# A nanobody interface on Lactococcus ComGG

The starting design was a 124-residue nanobody (VHH) directed against the competence protein ComGG from Lactococcus.

Target sequence: MTAVVDNQKNLNSQKSFLIAQLMAKMTVGMSHDQTNGKIVFNHGRVEYQKTGEKLVISVSLTDGGDYRFKLPLSEKTN

Starting design: EVQLVESGGGLVQPGGSLRLSCAASGRTESIFIMGWYRQAPGKGRELVAGISLIGGITGYADSVKGRFTISRDNAKNTLYLQMNSLRPEDTAVYYCAFDDDYGFDGLFSGDLYWGQGTLVTVSS

Co-folded model of the target and the binder:
């Protein structure tokens, strides 16, 4: 019983982290030229801020998980 | 190489609906995130909606949440934008875009590849 409950909790946490990573990756692309903003996802909200050479992405999931990503900014030609 | 072809734009009255389509062809296996952007006269391109290929994650700009719905038919490699309750301020050229970054192994890319655009005009 305990092992089964622990495995389900681990799977839920892994799912939440994967979802947050996807939202963060989408935010990198979706933010484009904006220095800050908010994006409403079906799984929660994202607030992002470009600070110096970094993009800070704060993810708040509807299930209560919170994640913060700090990513280096990159420049690429379209 | 990926080619994006938008369609479905046109003239519609306020309160009306349109459905935009974006057909992706070529090396589509590298597509991870797709989205819709728009550019109104005298303004820069702005986010409308985005969708992940995996996990069904969708995101919307505050200005369109509740009115627009993004979706994708994975079998057809086609992205859709259902636009309801259209208002004059939704008038813009709408662009389909995709991110061809492969994964999560330490890099996120902000680069997008664009289609040619389709004009949406909301006017009485």
């Amino acid at each position: 019983m305990t092992a089964v409950v622990d495995n389900q909790k681990n799977l839920n946490s892994q799912k939440s982290f994967l979802i947050a990573q996807l939202m963060a990756k989408m935010t990198v692309g979706m933010s484009h030229d904006q220095t800050n903003g908010k994006i409403v996802f079906n799984h929660g909200r994202v607030e992002y801020q470009k600070t110096g050479e970094k993009l800070v992405i704060s993810v708040s999931l509807t299930d209560g998980g919170d994640y913060r990503f700090k990513l280096p900014l990159s420049e690429k030609t379209n | 190489e990926v080619q994006l072809v938008e369609s479905g734009g046109g003239l519609v009255q306020p309160g009306g609906s349109l459905r935009l389509s974006c057909a992706a062809s070529g090396r589509t296996e590298s597509i991870f995130i797709m989205g819709w952007y728009r550019q109104a006269p005298g303004k820069g391109r702005e986010l409308v909606a985005g969708i992940s290929l995996i996990g069904g994650i969708t995101g919307y700009a505050d200005s369109v949440k509740g009115r627009f719905t993004i979706s994708r038919d994975n079998a057809k490699n086609t992205l859709y934008l259902q636009m309801n309750s259209l208002r004059p301020e939704d008038t813009a050229v709408y662009y389909c875009a995709f991110d061809d970054d492969y994964g999560f192994d330490g890099l996120f890319s902000g680069d997008l590849y664009w289609g040619q655009g389709t004009l949406v005009t909301v006017s009485s």

Residues are numbered sequentially along each chain, without an antibody numbering scheme. All structures and changes in binding were computed, and none was measured.

The nanobody lay across a target helix and a neighbouring strand. F32 and I33 in CDR1, with S52 and I57 in CDR2, covered the helix around target L22, K25 and M26, while framework Y37 and L47 met target M30. Binder T58 and Y60 formed backbone hydrogen bonds with target N42 and V40. From CDR3, D101 made a salt bridge to target K25, and F104 and F108 rested against the same lysine.

## The helix face and CDR2

In step 1, I33A in CDR1, I57V in CDR2 and G103D in CDR3 were together predicted to improve binding greatly. A33 only grazed target M26, where isoleucine had rested on K25 and M26. V57 gave up target M23 but kept L22, M26, F41 and H43, and D103 had no stable partner. Binder S52 now reached target L22, and the F108 backbone hydrogen-bonded to target S74. Smaller side chains may have let the helix seat better, although no mutation was tested alone. This variant became the working design.

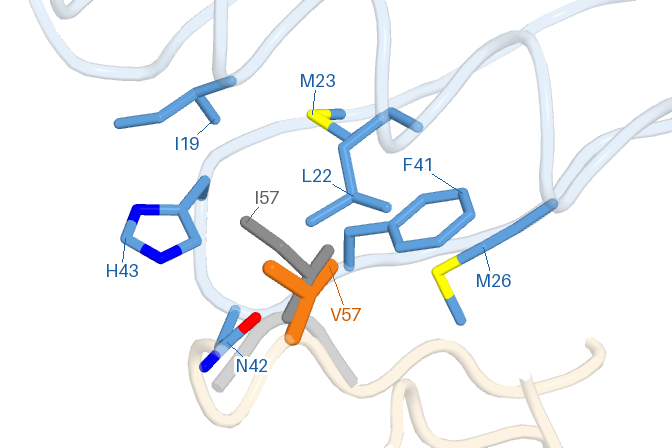
I57V (old side chain gray, new orange) among target residues in blue, including L22, M23, M26 and F41. In every panel, a dashed line is a polar contact in that particular model; the text counts only contacts that most of the models share.

In step 2, predicted affinity for the G50N (CDR2), D99N (CDR3) variant fell sharply. N50 pressed on target M26 and M30, which glycine had only brushed, while position 99 remained marginal. Binder V57 lost target H43, and F108 lost its hydrogen bond. A polar amide probably suited the two methionines poorly, so the added contact need not have been favorable. Neither mutation was kept.

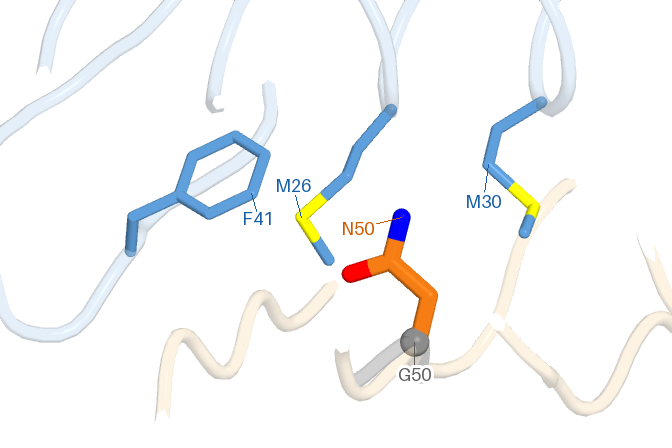
G50N beside target M26, M30 and F41.

In step 3, the modelled effect of I51V and G56K, both in CDR2, was strongly negative. Position 51 still skimmed target M26, and K56 preserved the backbone hydrogen bond to target N42. Only the bond from binder F108 to target S74 disappeared, which hardly explained so large a drop. Glycine may have allowed a loop geometry less accessible to lysine. The working design was unchanged.

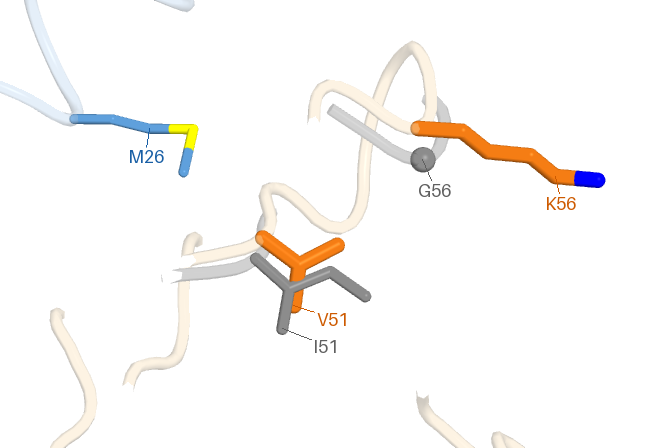
G56K and I51V, with target M26.

## Position 57 and the surrounding loops

In step 4, V57I with the CDR3 mutations G106E and F108Y was predicted to have essentially no effect on binding. The restored isoleucine regained target M23 and lost H43, and binder S52 slipped off target L22. Position 106 stayed free of steady contacts. Y108 lay against target S74, replacing the phenylalanine's contact with K25 and its backbone hydrogen bond. The hydrophobic patch seemed to accept either branched residue at 57, and the variant was not adopted.

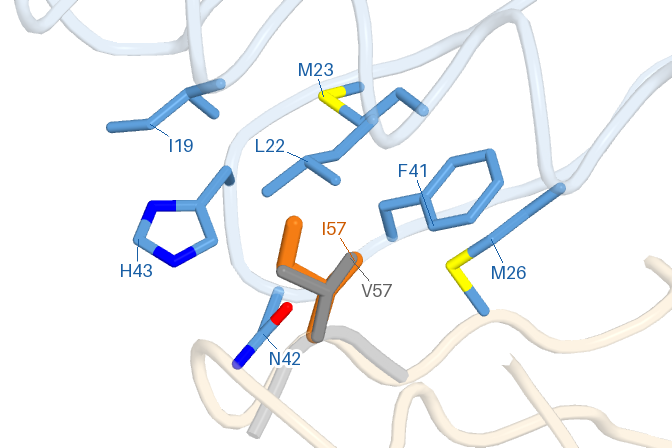
V57I near target L22, M23, M26, F41 and H43.

In step 5, predicted affinity for the F32E (CDR1), V57L variant dropped steeply. Phenylalanine had covered target L22, K25 and M26, whereas glutamate held none of them. L57 kept the valine's partners and added target M23, but binder Y37, L47 and S52 each lost a contact. Placing a charge over a largely nonpolar surface was the likelier cause, even with a lysine nearby. Both mutations were discarded.

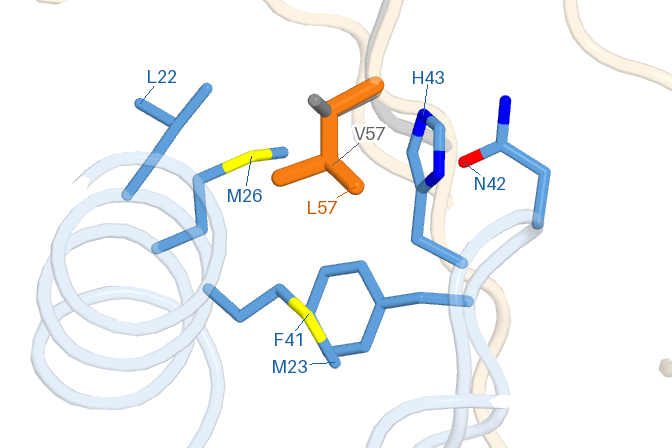
V57L near target L22, M23, M26, F41 and H43.

In step 6, the combination of F32Y, I54M (CDR2) and L112Y (CDR3) had a strongly negative computed effect on binding. Y32 retained target L22 and K25 but lost M26. M54 lost a faint contact with target L22, and Y112 abandoned the leucine's seat on target G29 and H32. Binder S52, V57 and F108 also shed contacts. The larger tyrosines may have fitted poorly at both ends of the helix face, and the working design stood.

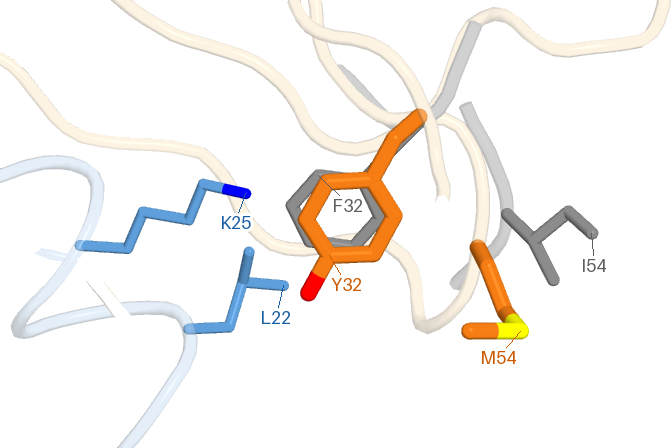
F32Y and I54M with target L22 and K25, the old binder laid onto the new pose.

In step 7, V57D with F104Y and F108P in CDR3 was predicted to weaken binding severely. No reliable complex emerged, so new contacts could not be assigned. F104 had had no steady partner in the working design, and F108 had touched target K25 and S74. V57, however, had sat among target L22, M26 and F41, where burying a carboxylate would probably be costly. The variant was rejected.

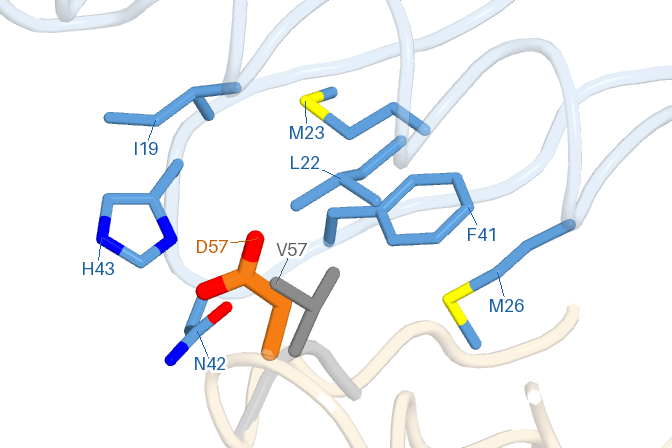
V57D with target L22, M23, M26, F41 and H43.

In step 8, predicted affinity for the V57I, D101N (CDR3) variant stayed about the same. I57 again traded target H43 for M23, and binder S52 and F108 lost their links to target L22 and S74, respectively. Neutral N101 gave up the salt bridge to target K25. That ion pair therefore appeared dispensable, perhaps because water competes well for exposed charges, although the isoleucine could have masked a loss. V57 and D101 were retained.

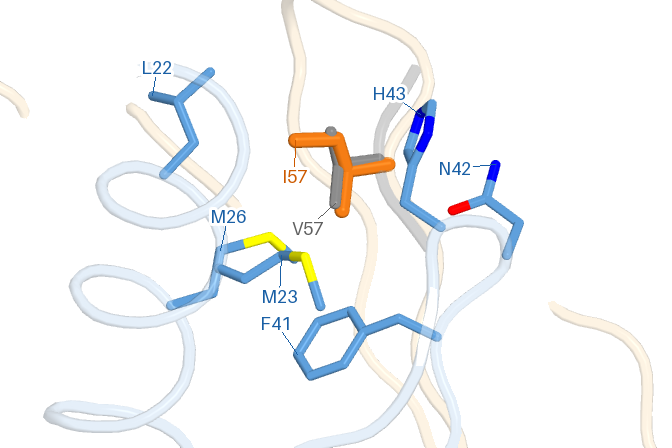
V57I alongside target L22, M23, M26, F41 and H43.

## The strand edge and the CDR1 contact

In step 9, the predicted effect of F32L, G59D (CDR2) and L112F was strongly negative. The nanobody adopted a different pose, in which L32 scarcely reached target K25 and F112 exchanged target H32 for K76. G59 had lain lightly against target M30 and the I39–F41 strand. D59 instead met target M23, F41 and H43 and hydrogen-bonded to the N42–H43 loop. The original pose may have left no room for a side chain there. None of these mutations was kept.

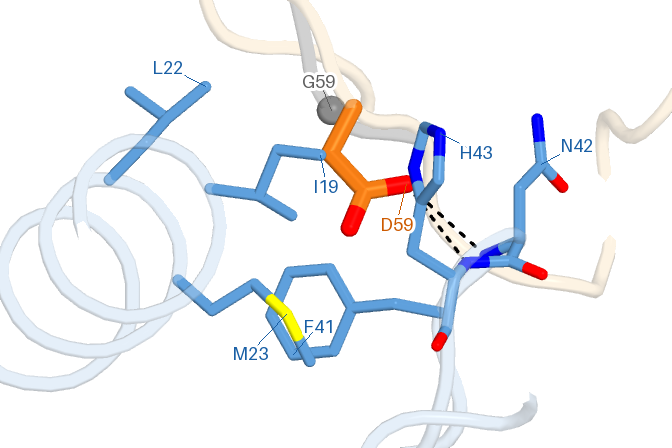
G59D with target M23, F41, N42 and H43, the old binder laid onto the new pose.

In step 10, I54L, G59T and S109E (CDR3) were expected from the model to weaken binding greatly. The variant could not be placed on the target with confidence. The original residues had made only light contacts: I54 with target L22, S109 with V28 and S74, and G59 with M30 and the strand. Because position 59 lies between the hydrogen-bonding T58 and Y60, a branched threonine could have pushed the backbones apart. The working design remained in place.

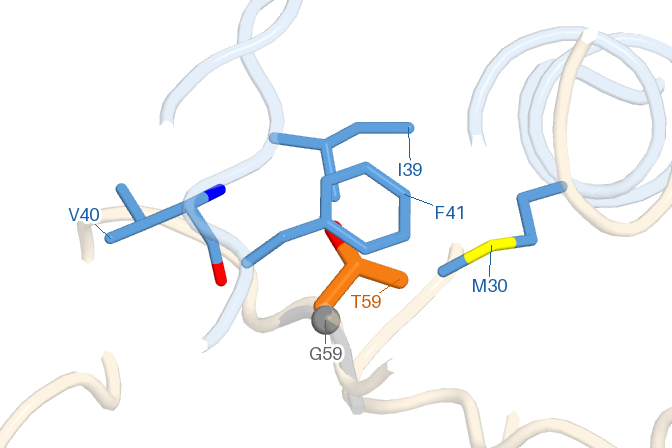
G59T with target M30, I39, V40 and F41, the variant laid onto the earlier design's pose.

In step 11, computed affinity for the T58P (CDR2), F108A variant went down markedly. Again, no dependable pose was found. T58 had bonded to target N42 through its backbone, and proline, which lacks an amide hydrogen and restricts the chain, would be expected to disrupt that pairing. Alanine also removed the ring that had rested on target K25, but its share of the loss was unknown. Neither mutation was carried forward.

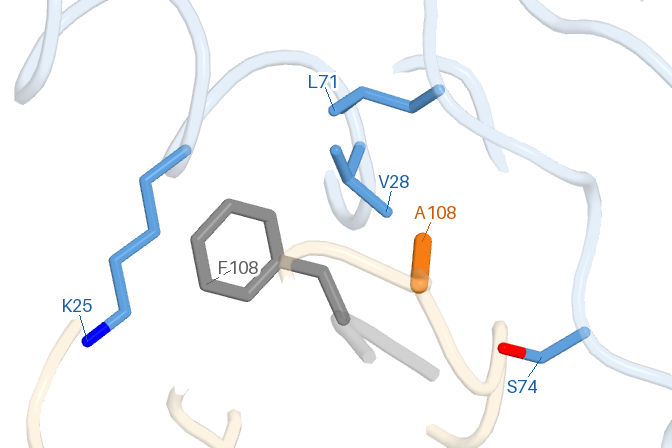
F108A with target K25, V28, L71 and S74, the variant laid onto the earlier design's pose.

In step 12, the modelled effect of F32L with S52G (CDR2) was heavily negative. L32 had no stable contact, and G52 only skimmed target L22 and M26, which both original residues had covered. The nanobody shifted, bringing I54 and V57 onto target L18 and I19, while Y37, L47 and V57 lost target M30, I39 and F41, respectively. The two original side chains probably helped hold the helix in register, and both were retained.

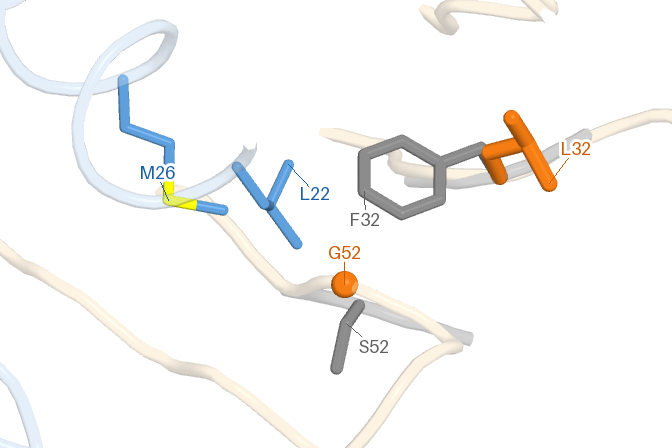
F32L and S52G with target L22 and M26, the old binder laid onto the new pose.

In step 13, F32L, S52G and F108P were predicted to weaken binding substantially. L32 and G52 made only glancing contacts with the helix, and P108 had no lasting partner. Binder L112 lost target G29, and W114 lost target H32. The first two mutations had fared similarly without the proline, so the loss did not require F108P. The variant was set aside.

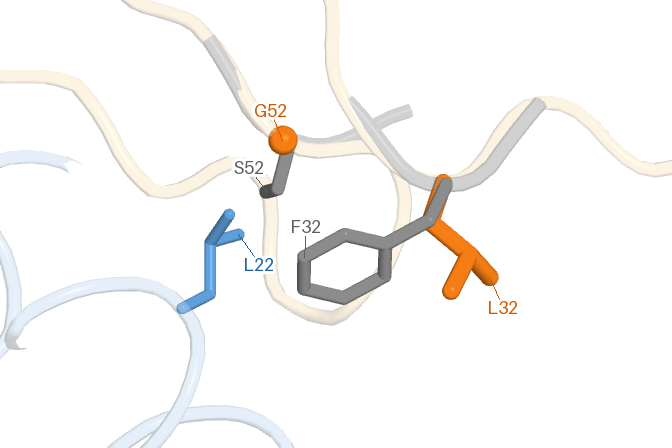
F32L and S52G with target L22, the old binder laid onto the new pose.

In step 14, predicted affinity for the F32K, T58S, L112Y variant fell steeply. No credible pose was obtained. Serine could in principle have preserved the backbone bonds to target N42. The other mutations replaced nonpolar contacts on the helix, and lysine would have brought a like charge close to target K25, making them more plausible causes. The working design was unchanged.

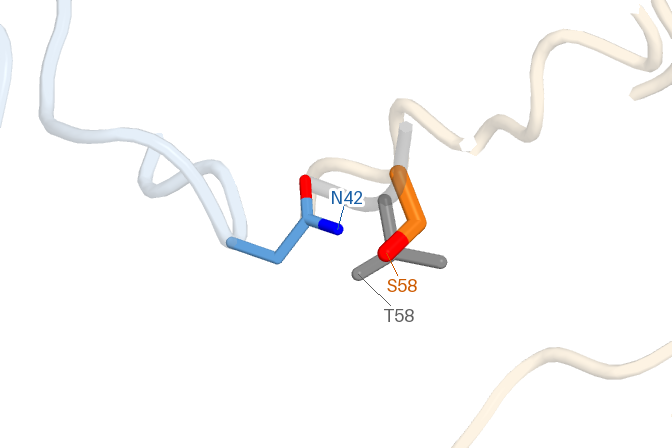
T58S beside target N42.

## The CDR3 flank

In step 15, the computed effect of S52R, S109Y and L112K on binding was negative. R52 still lay on target L22 and M26, and Y109 reached target K76. K112 hydrogen-bonded to the backbone of target G29 but lost H32. Binder E46 and Y102 gained contacts with target Q34 and K25. These additions apparently did not offset the cost of charged groups on nonpolar surface, and the variant was dropped.

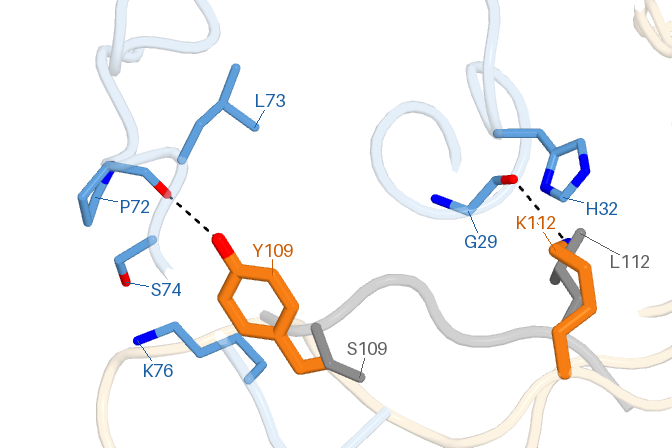
L112K and S109Y with target G29, H32, P72, S74 and K76.

In step 16, F104D and F108P were predicted to improve binding. Position 104 had no steady contact before or after, so aspartate probably replaced an exposed hydrophobic ring with a better-solvated group. P108 gave up target K25 and the hydrogen bond, only brushing V28 and S74, while binder L107 settled on target P72. Proline may have reshaped the loop, a benefit that other mutations could have obscured in steps 7 and 13. The two contributions were not separated, and both mutations were kept.

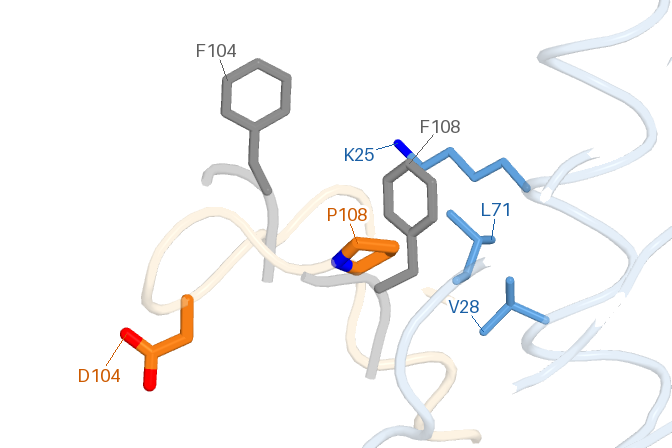
F108P and F104D with target K25, V28 and L71.

## The interface as a whole

The best design came from step 16 and carried I33A, I57V, G103D, F104D and F108P. Its modelled interface was confident, and its predicted binding was far better than that of the starting design.

Final design: EVQLVESGGGLVQPGGSLRLSCAASGRTESIFAMGWYRQAPGKGRELVAGISLIGGVTGYADSVKGRFTISRDNAKNTLYLQMNSLRPEDTAVYYCAFDDDYDDDGLPSGDLYWGQGTLVTVSS

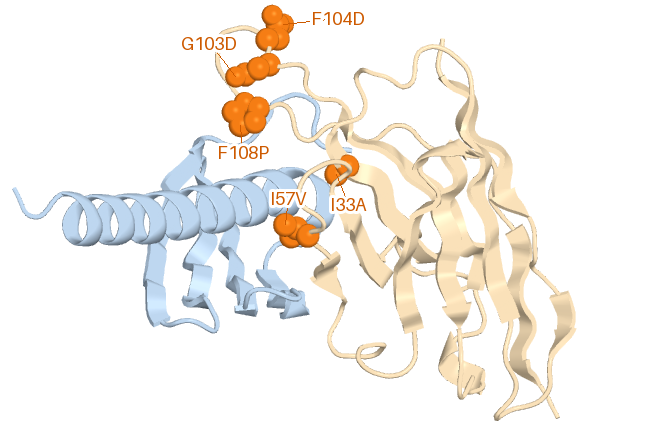
The final complex, with the target pale blue, the binder pale orange and side chains that differ from the start as orange spheres.

The predictions favored close, largely nonpolar coverage of target L22, M26, M30 and F41. On the binder, this meant phenylalanine at 32, serine at 52, valine or isoleucine at 57, and framework Y37 and L47. L112 and W114 extended the interface to target G29 and H32. Every variant replacing F32, S52 or L112 was predicted to bind less well, although each carried other mutations.

The models also favored intact backbone bonds from G56, T58 and Y60 to target N42 and V40, with glycine at 50, 56 and 59 and alanine at 33. CDR3 was more permissive, accepting aspartate at 103 and 104, proline at 108 and loss of the salt bridge to target K25. The changes to avoid, as far as these combined mutations showed, were charge on the hydrophobic patch, bulk at the close-fitting glycines and proline in the backbone pairing.